The target is a YlxP-like protein from Clostridiaceae.

Target sequence: MIVGTAIIRLRLFTPHTLKEKRQIIKSLISKIGKYNVSIAEIGENDKWQLSEIGIAAVSNDKKTIDAIFNSIFEQIDEDERVEIIDIVKEML

Starting nanobody, with residues numbered sequentially along each chain: QLQLVESGGGLVQAGGSLRLSCTASGSTGRMGWFRQGPGKEREFVAYIFGGSNTIYYADSVKGRFTISRDNAKNTLYLQMNSLKSEDTAVYYCAARAGKGSKVLVWGKGTRVTVSS

The predicted pose of the binder on its target:
Amino acid sequence: MIVGTAIIRLRLFTPHTLKEKRQIIKSLISKIGKYNVSIAEIGENDKWQLSEIGIAAVSNDKKTIDAIFNSIFEQIDEDERVEIIDIVKEML
Amino acid sequence: QLQLVESGGGLVQAGGSLRLSCTASGSTGRMGWFRQGPGKEREFVAYIFGGSNTIYYADSVKGRFTISRDNAKNTLYLQMNSLKSEDTAVYYCAARAGKGSKVLVWGKGTRVTVSS
């Protein structure tokens, strides 16, 4: 059993309030919900210009986890409201 | 490895202007400017998306700063007008390293000091 995690650090360009930021993050999390991962905002909750999103997946195969995570990163990359500024990955 | 070199920082009086440059070692798709003031976290200033040419500015600089780029020279510019003491910071260039890169690459920064 392999558990993969990633912390995705985001810069948000469009919100001017925390309410607007939370709507964007909720939208991103909903779109990522089609993937077999656990996902939540785990940091920068009080800032409208930043976010940290945590994801986790379990598999017998490291390559399966990498493929899921890369698909998630590509989906976030398509959203011009945000930019990925850092990713911290770990395989347990 | 994509490398970014900022230039054009210096000391300027309030109300003055500066033009920052960032030269990339290769072609990039998305580029922007961030800054870090004394005792503060790094904050967004301006960003340009390569494909759509969508441009965003931080509210604090909107109308005073203009981001642009010269793709032939792999150079990003930030024209800063009507400078305020609050604009004092180290200014960082950031860019995506080509197609498929998932994180921003950062320059070493150029210091801007705005005196009253």

All structures and binding effects described here come from computation, not measurement.

Are the binder swaps Phe49His and Leu104Tyr predicted to be deleterious to binding? Yes, the pair ranks below the start, which remains the baseline. Neither design has a reliable modelled position on the target, so contacts cannot explain the difference.

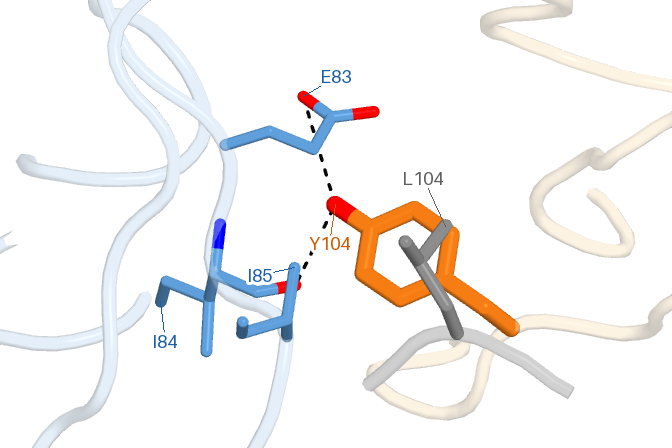
Leu104Tyr, with the old side chain gray, the new one orange, and target Glu83, Ile84 and Ile85 blue. Here and below, any dashes link polar atoms that lie close in one sampled model; the description keeps to bonds found in a majority of the models.

How does Lys102Tyr rate as a change to predicted binding? Beneficial, most likely, and it becomes the baseline. The binder now settles into a defined position, with Tyr102 against target Phe73 and Asp77 on a helix and Ile84 and Ile87 on a strand. This largely hydrophobic patch probably suits a ring better than a charged lysine.

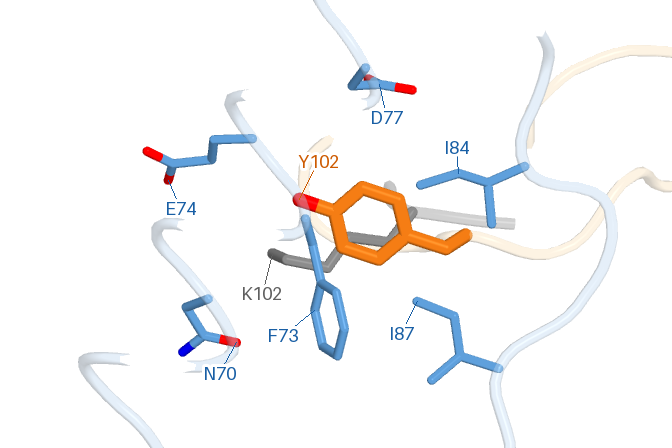
Lys102Tyr among target Asn70, Phe73, Glu74, Asp77, Ile84 and Ile87.

Are Gly29Tyr and Asn53Gly expected to harm binding? No, they likely help, and both are carried forward. Tyr29 only grazes target Asp77, and position 53 has no lasting contact before or after. The benefit may be indirect, since binder Leu104 gains a backbone hydrogen bond with target Ile85.

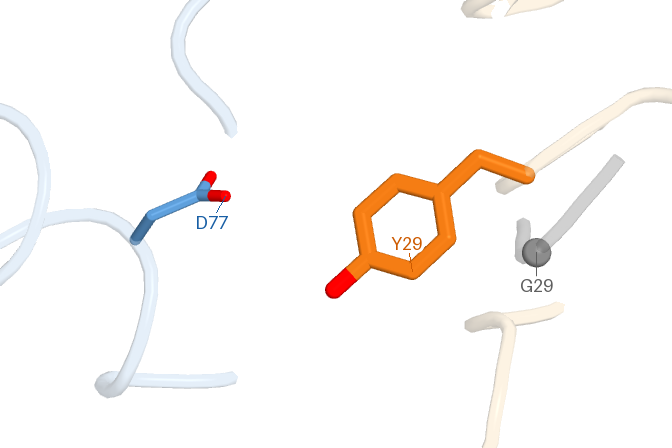
Gly29Tyr beside target Asp77.

Were the binder to carry Phe49His and Thr54Arg, how would it fare? Likely far worse than the baseline. Arg54 turns a hydrogen bond to target Glu80 into a salt bridge, but His49 loses the phenylalanine's contact with target Phe13. The new charge pair may be poor compensation for aromatic packing against that loop.

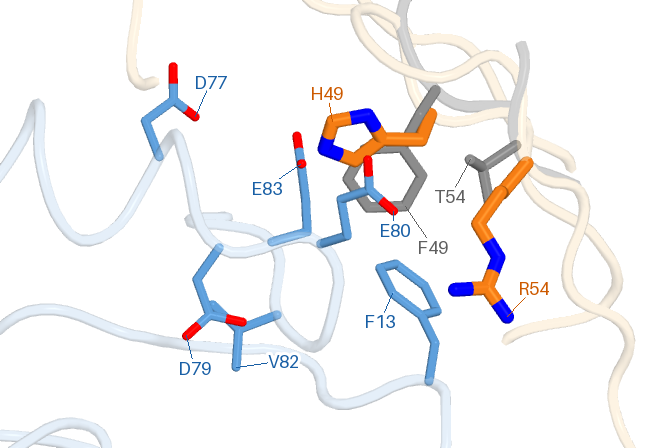
Phe49His and Thr54Arg near target Phe13, Glu80 and Glu83.

Is predicted binding lower or higher after Arg30Tyr? Much lower. Arg30 forms salt bridges with target Asp77 and Glu83 and a hydrogen bond to the Asp77 backbone. With neutral tyrosine there, the binder can no longer be placed reliably, suggesting that a positive charge between these acids anchors it.

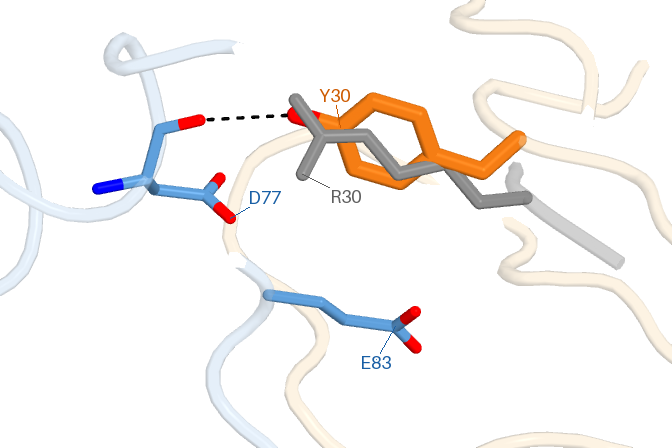
Arg30Tyr with target Asp77 and Glu83.

Are Tyr56Gln and Lys99Asn deleterious to modelled binding? Yes, strongly. Tyr56 rests against target Phe13 and Thr14 and hydrogen-bonds to the Glu80 backbone, whereas glutamine keeps only the Phe13 contact. Asn99 gives up a faint touch on target Asp77, and binder Leu104 loses its backbone bond. Removing the ring is a plausible cause, though this trial does not separate the swaps.

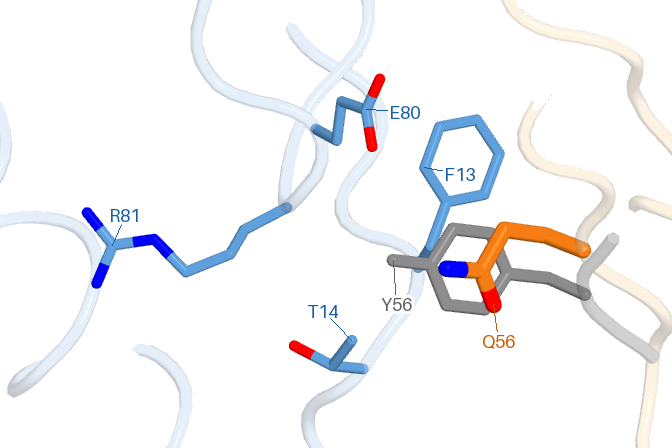
Tyr56Gln near target Phe13, Thr14, Glu80 and Arg81.

How does Phe49Ile rate for predicted binding? Harmful, most likely. Isoleucine still meets target Glu80 but misses Phe13, and the backbone bond between binder Leu104 and target Ile85 disappears. This lone swap suggests that hydrophobicity is not enough at position 49, and that the ring's reach and shape matter.

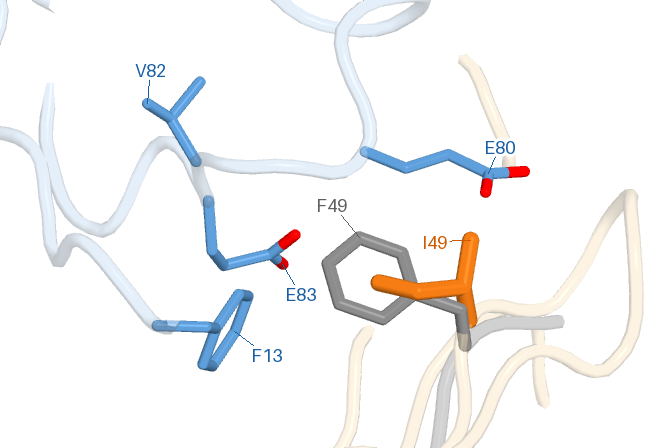
Phe49Ile beside target Phe13, Glu80, Val82 and Glu83.

Are Tyr56Met and Leu104Arg expected to hurt binding? Yes, they likely do. Met56 merely brushes the target loops that tyrosine rests against. Arg104 gains a salt bridge with target Glu83, but loses the backbone bond to Ile85 and sits near the target's Arg11, which may repel it. Packing also lapses between binder Phe44 and target Arg11, and between binder Arg30 and target Glu83.

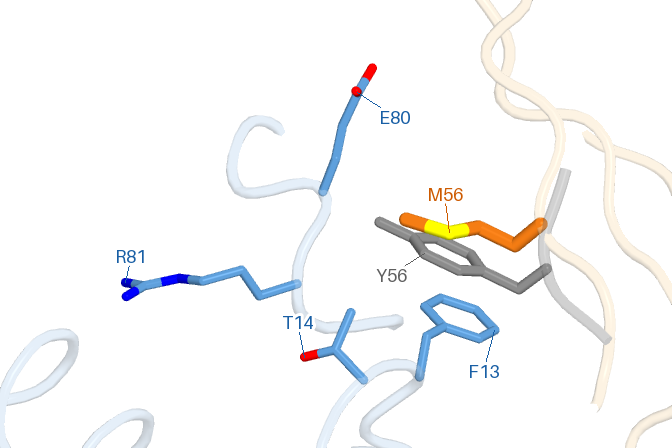
Tyr56Met with target Phe13, Thr14, Glu80 and Arg81.

How would a binder carrying Gly50Leu and Val103Gly fare? Likely far better than the baseline, which it replaces. Val103 only skims target Ile85 and Asp86, whereas Gly103 makes a backbone hydrogen bond with Ile84. Binder Leu104 also takes over from Arg30 in packing against target Glu83. Glycine may let the backbone nestle closer to the target strand. Leu50 has no lasting contact, but an indirect contribution cannot be excluded.

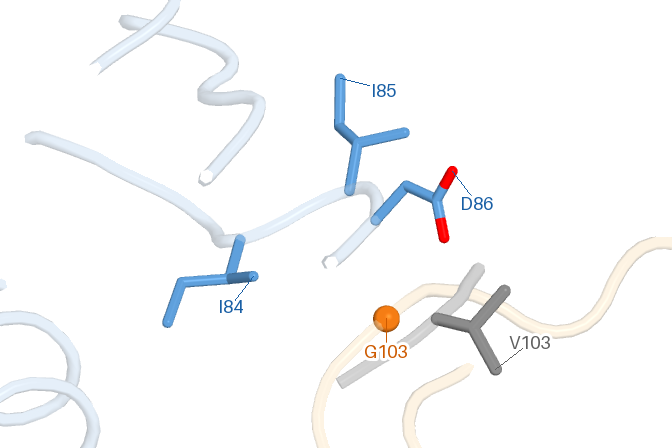
Val103Gly alongside target Ile84, Ile85 and Asp86.

Is computed binding lower or higher after Phe49Pro and Thr54Arg? Far lower. Neither new residue holds on to the target, so position 49's packing on Phe13 and Glu80 and position 54's hydrogen bond to Glu80 vanish. Binder Ser52 and Tyr56 each lose a Glu80 contact too, perhaps because proline distorts the neighbouring backbone.

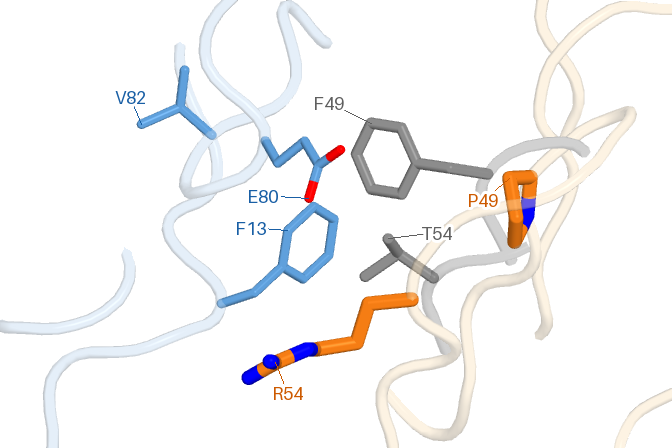
Phe49Pro and Thr54Arg near target Phe13, Glu80 and Val82.

Are Met31Trp and Phe49Arg predicted to be deleterious? Yes, severely. Position 31 makes no steady contact either way. Arg49 gains a salt bridge with target Glu83 and hydrogen bonds to the Asp77 and Val82 backbones, but abandons Phe13. Binder Tyr47 and Arg96 each lose a contact with Glu83, so the new arginine may be competing for an acid that already has partners.

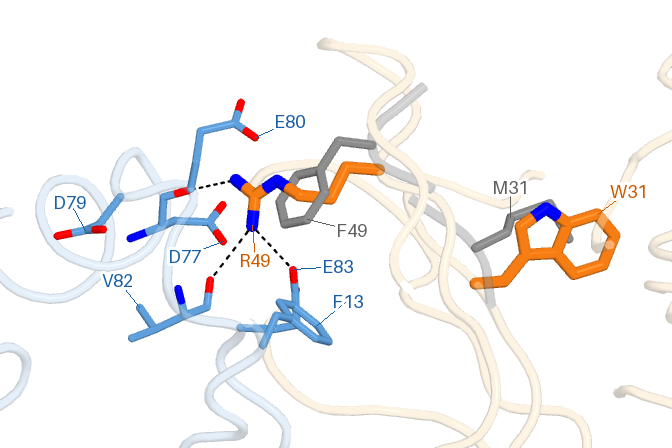
Phe49Arg and Met31Trp with target Phe13, Asp77, Val82 and Glu83.

How do Phe49Arg and Thr54Arg rate together for predicted binding? Very harmful, most likely. They form salt bridges with target Glu83 and Glu80, respectively, yet position 49 again leaves target Phe13, and binder Gly103 loses its backbone bond. Extra charge pairs apparently cannot make up for the disturbed fit.

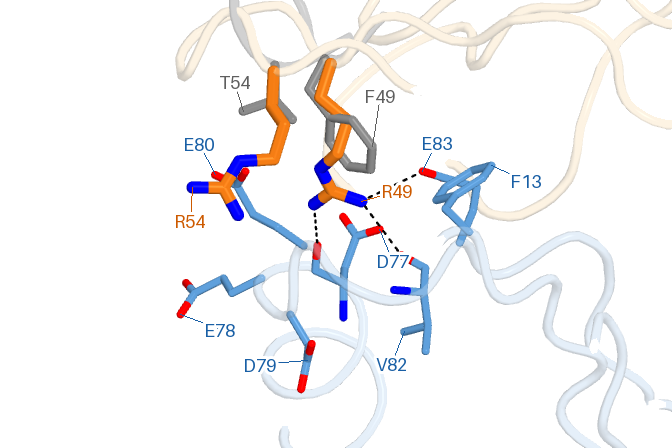
Phe49Arg and Thr54Arg among target Phe13, Asp77, Glu80, Val82 and Glu83.

Are Arg30Gly and Leu50Phe expected to harm binding? Yes, by a wide margin. Glycine removes Arg30's salt bridges to target Asp77 and Glu83 and its bond to the Asp77 backbone, while Phe50, like leucine, finds no steady partner. Given the earlier Arg30Tyr trial, the missing arginine is the likelier cause.

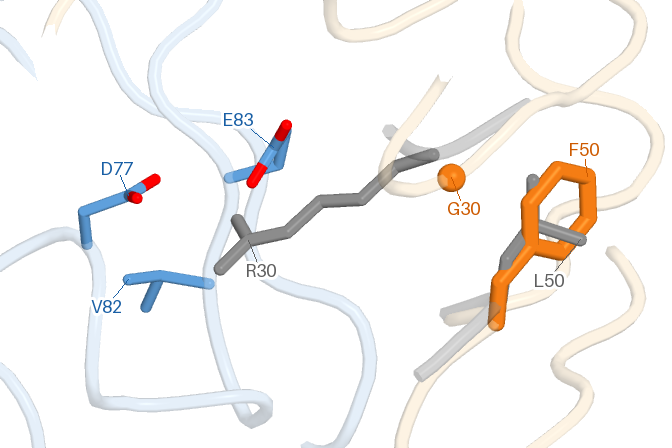
Arg30Gly and Leu50Phe near target Asp77, Val82 and Glu83.

Were the binder to carry Phe49Tyr and Arg96His, how would it compare with the baseline? Likely much worse. Tyr49 preserves the ring's packing and adds hydrogen bonds to target Val82 and Glu83. His96, however, trades salt bridges with target Asp77 and Glu83 for a hydrogen bond to Asp77, and binder Gly103 loses its backbone bond. The shorter, mostly neutral histidine is the natural suspect, but the tyrosine is not tested alone.

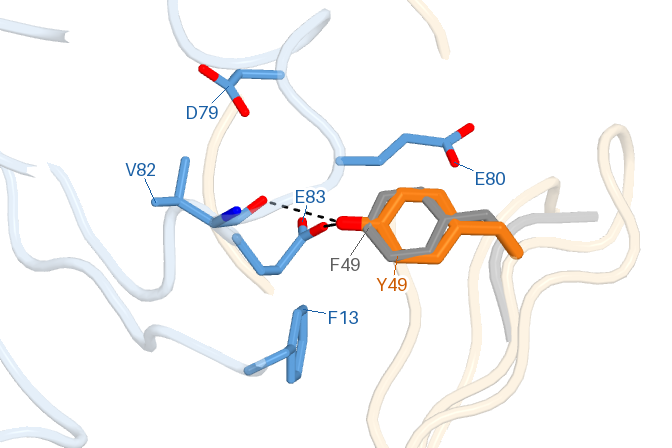
Phe49Tyr beside target Phe13, Glu80, Val82 and Glu83.

Is predicted binding lower or higher after Tyr102Leu? Neither; it is essentially the same, and the baseline keeps tyrosine. Leucine still packs against target Phe73 and Ile87, though not Asp77 or Ile84. It gains a backbone hydrogen bond with Ile87 as binder Gly103 loses its bond with Ile84. Hydrophobic bulk seems to serve here even without a ring.

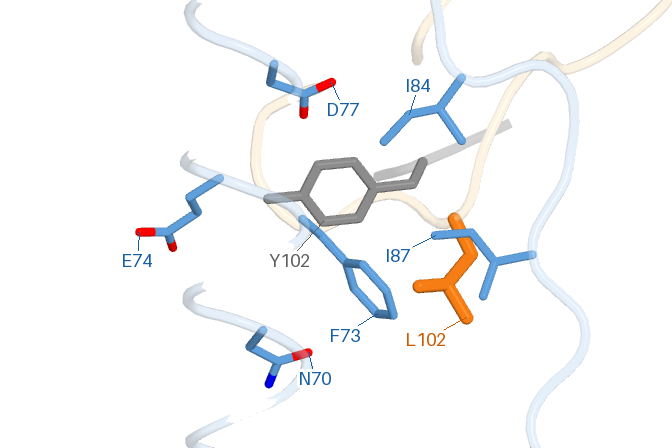
Tyr102Leu among target Phe73, Asp77, Ile84 and Ile87.

Are Arg96Glu and Tyr102Asn deleterious to computed binding? Yes, greatly, and the binder no longer has a dependable position. Glu96 puts a negative charge where arginine pairs with target Asp77 and Glu83, while small, polar Asn102 replaces the cover over the target's Phe73 patch. Either swap could account for the decline.

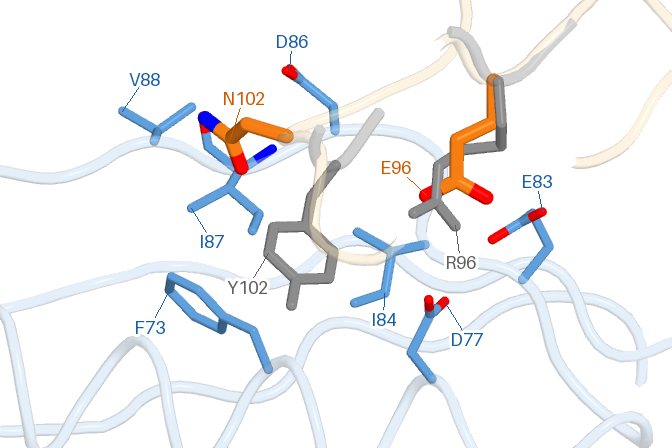
Arg96Glu and Tyr102Asn laid onto the baseline's pose, with target Phe73, Asp77, Glu83, Ile84 and Ile87.

The best design of the series carries Gly29Tyr, Gly50Leu, Asn53Gly, Lys102Tyr and Val103Gly. It ranks far above the start, and its interface is predicted with confidence.

Final sequence: QLQLVESGGGLVQAGGSLRLSCTASGSTYRMGWFRQGPGKEREFVAYIFLGSGTIYYADSVKGRFTISRDNAKNTLYLQMNSLKSEDTAVYYCAARAGKGSYGLVWGKGTRVTVSS

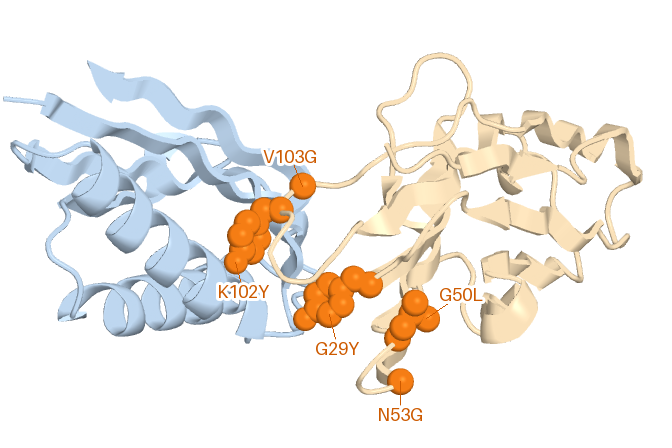
The final complex, with the target pale blue, the binder pale orange, and side chains that differ from the start as orange spheres.

Against this target, the predictions favor arginines at binder positions 30 and 96, each bridging target Asp77 and Glu83. They also favor aromatic residues around target Phe13, particularly Phe49 and Tyr56, joined in the model by the untested Phe44 and Tyr47. Nearby, the binder's small, polar Ser52 and Thr54 supply hydrogen bonds to target Glu80.

At binder position 102, the preference is for hydrophobic bulk, tyrosine or leucine, over target Phe73 and Ile87. Next to it, the favored design uses Gly103 and Leu104 to pair its backbone with target Ile84 and Ile85.

The predictions argue against removing either arginine, replacing the rings at 49 and 56 with smaller or more polar groups, or putting lysine at 102. A positive charge at 104, near target Arg11, also looks risky. Added salt bridges bring no predicted gain in these trials when they come at the cost of existing packing or backbone pairing.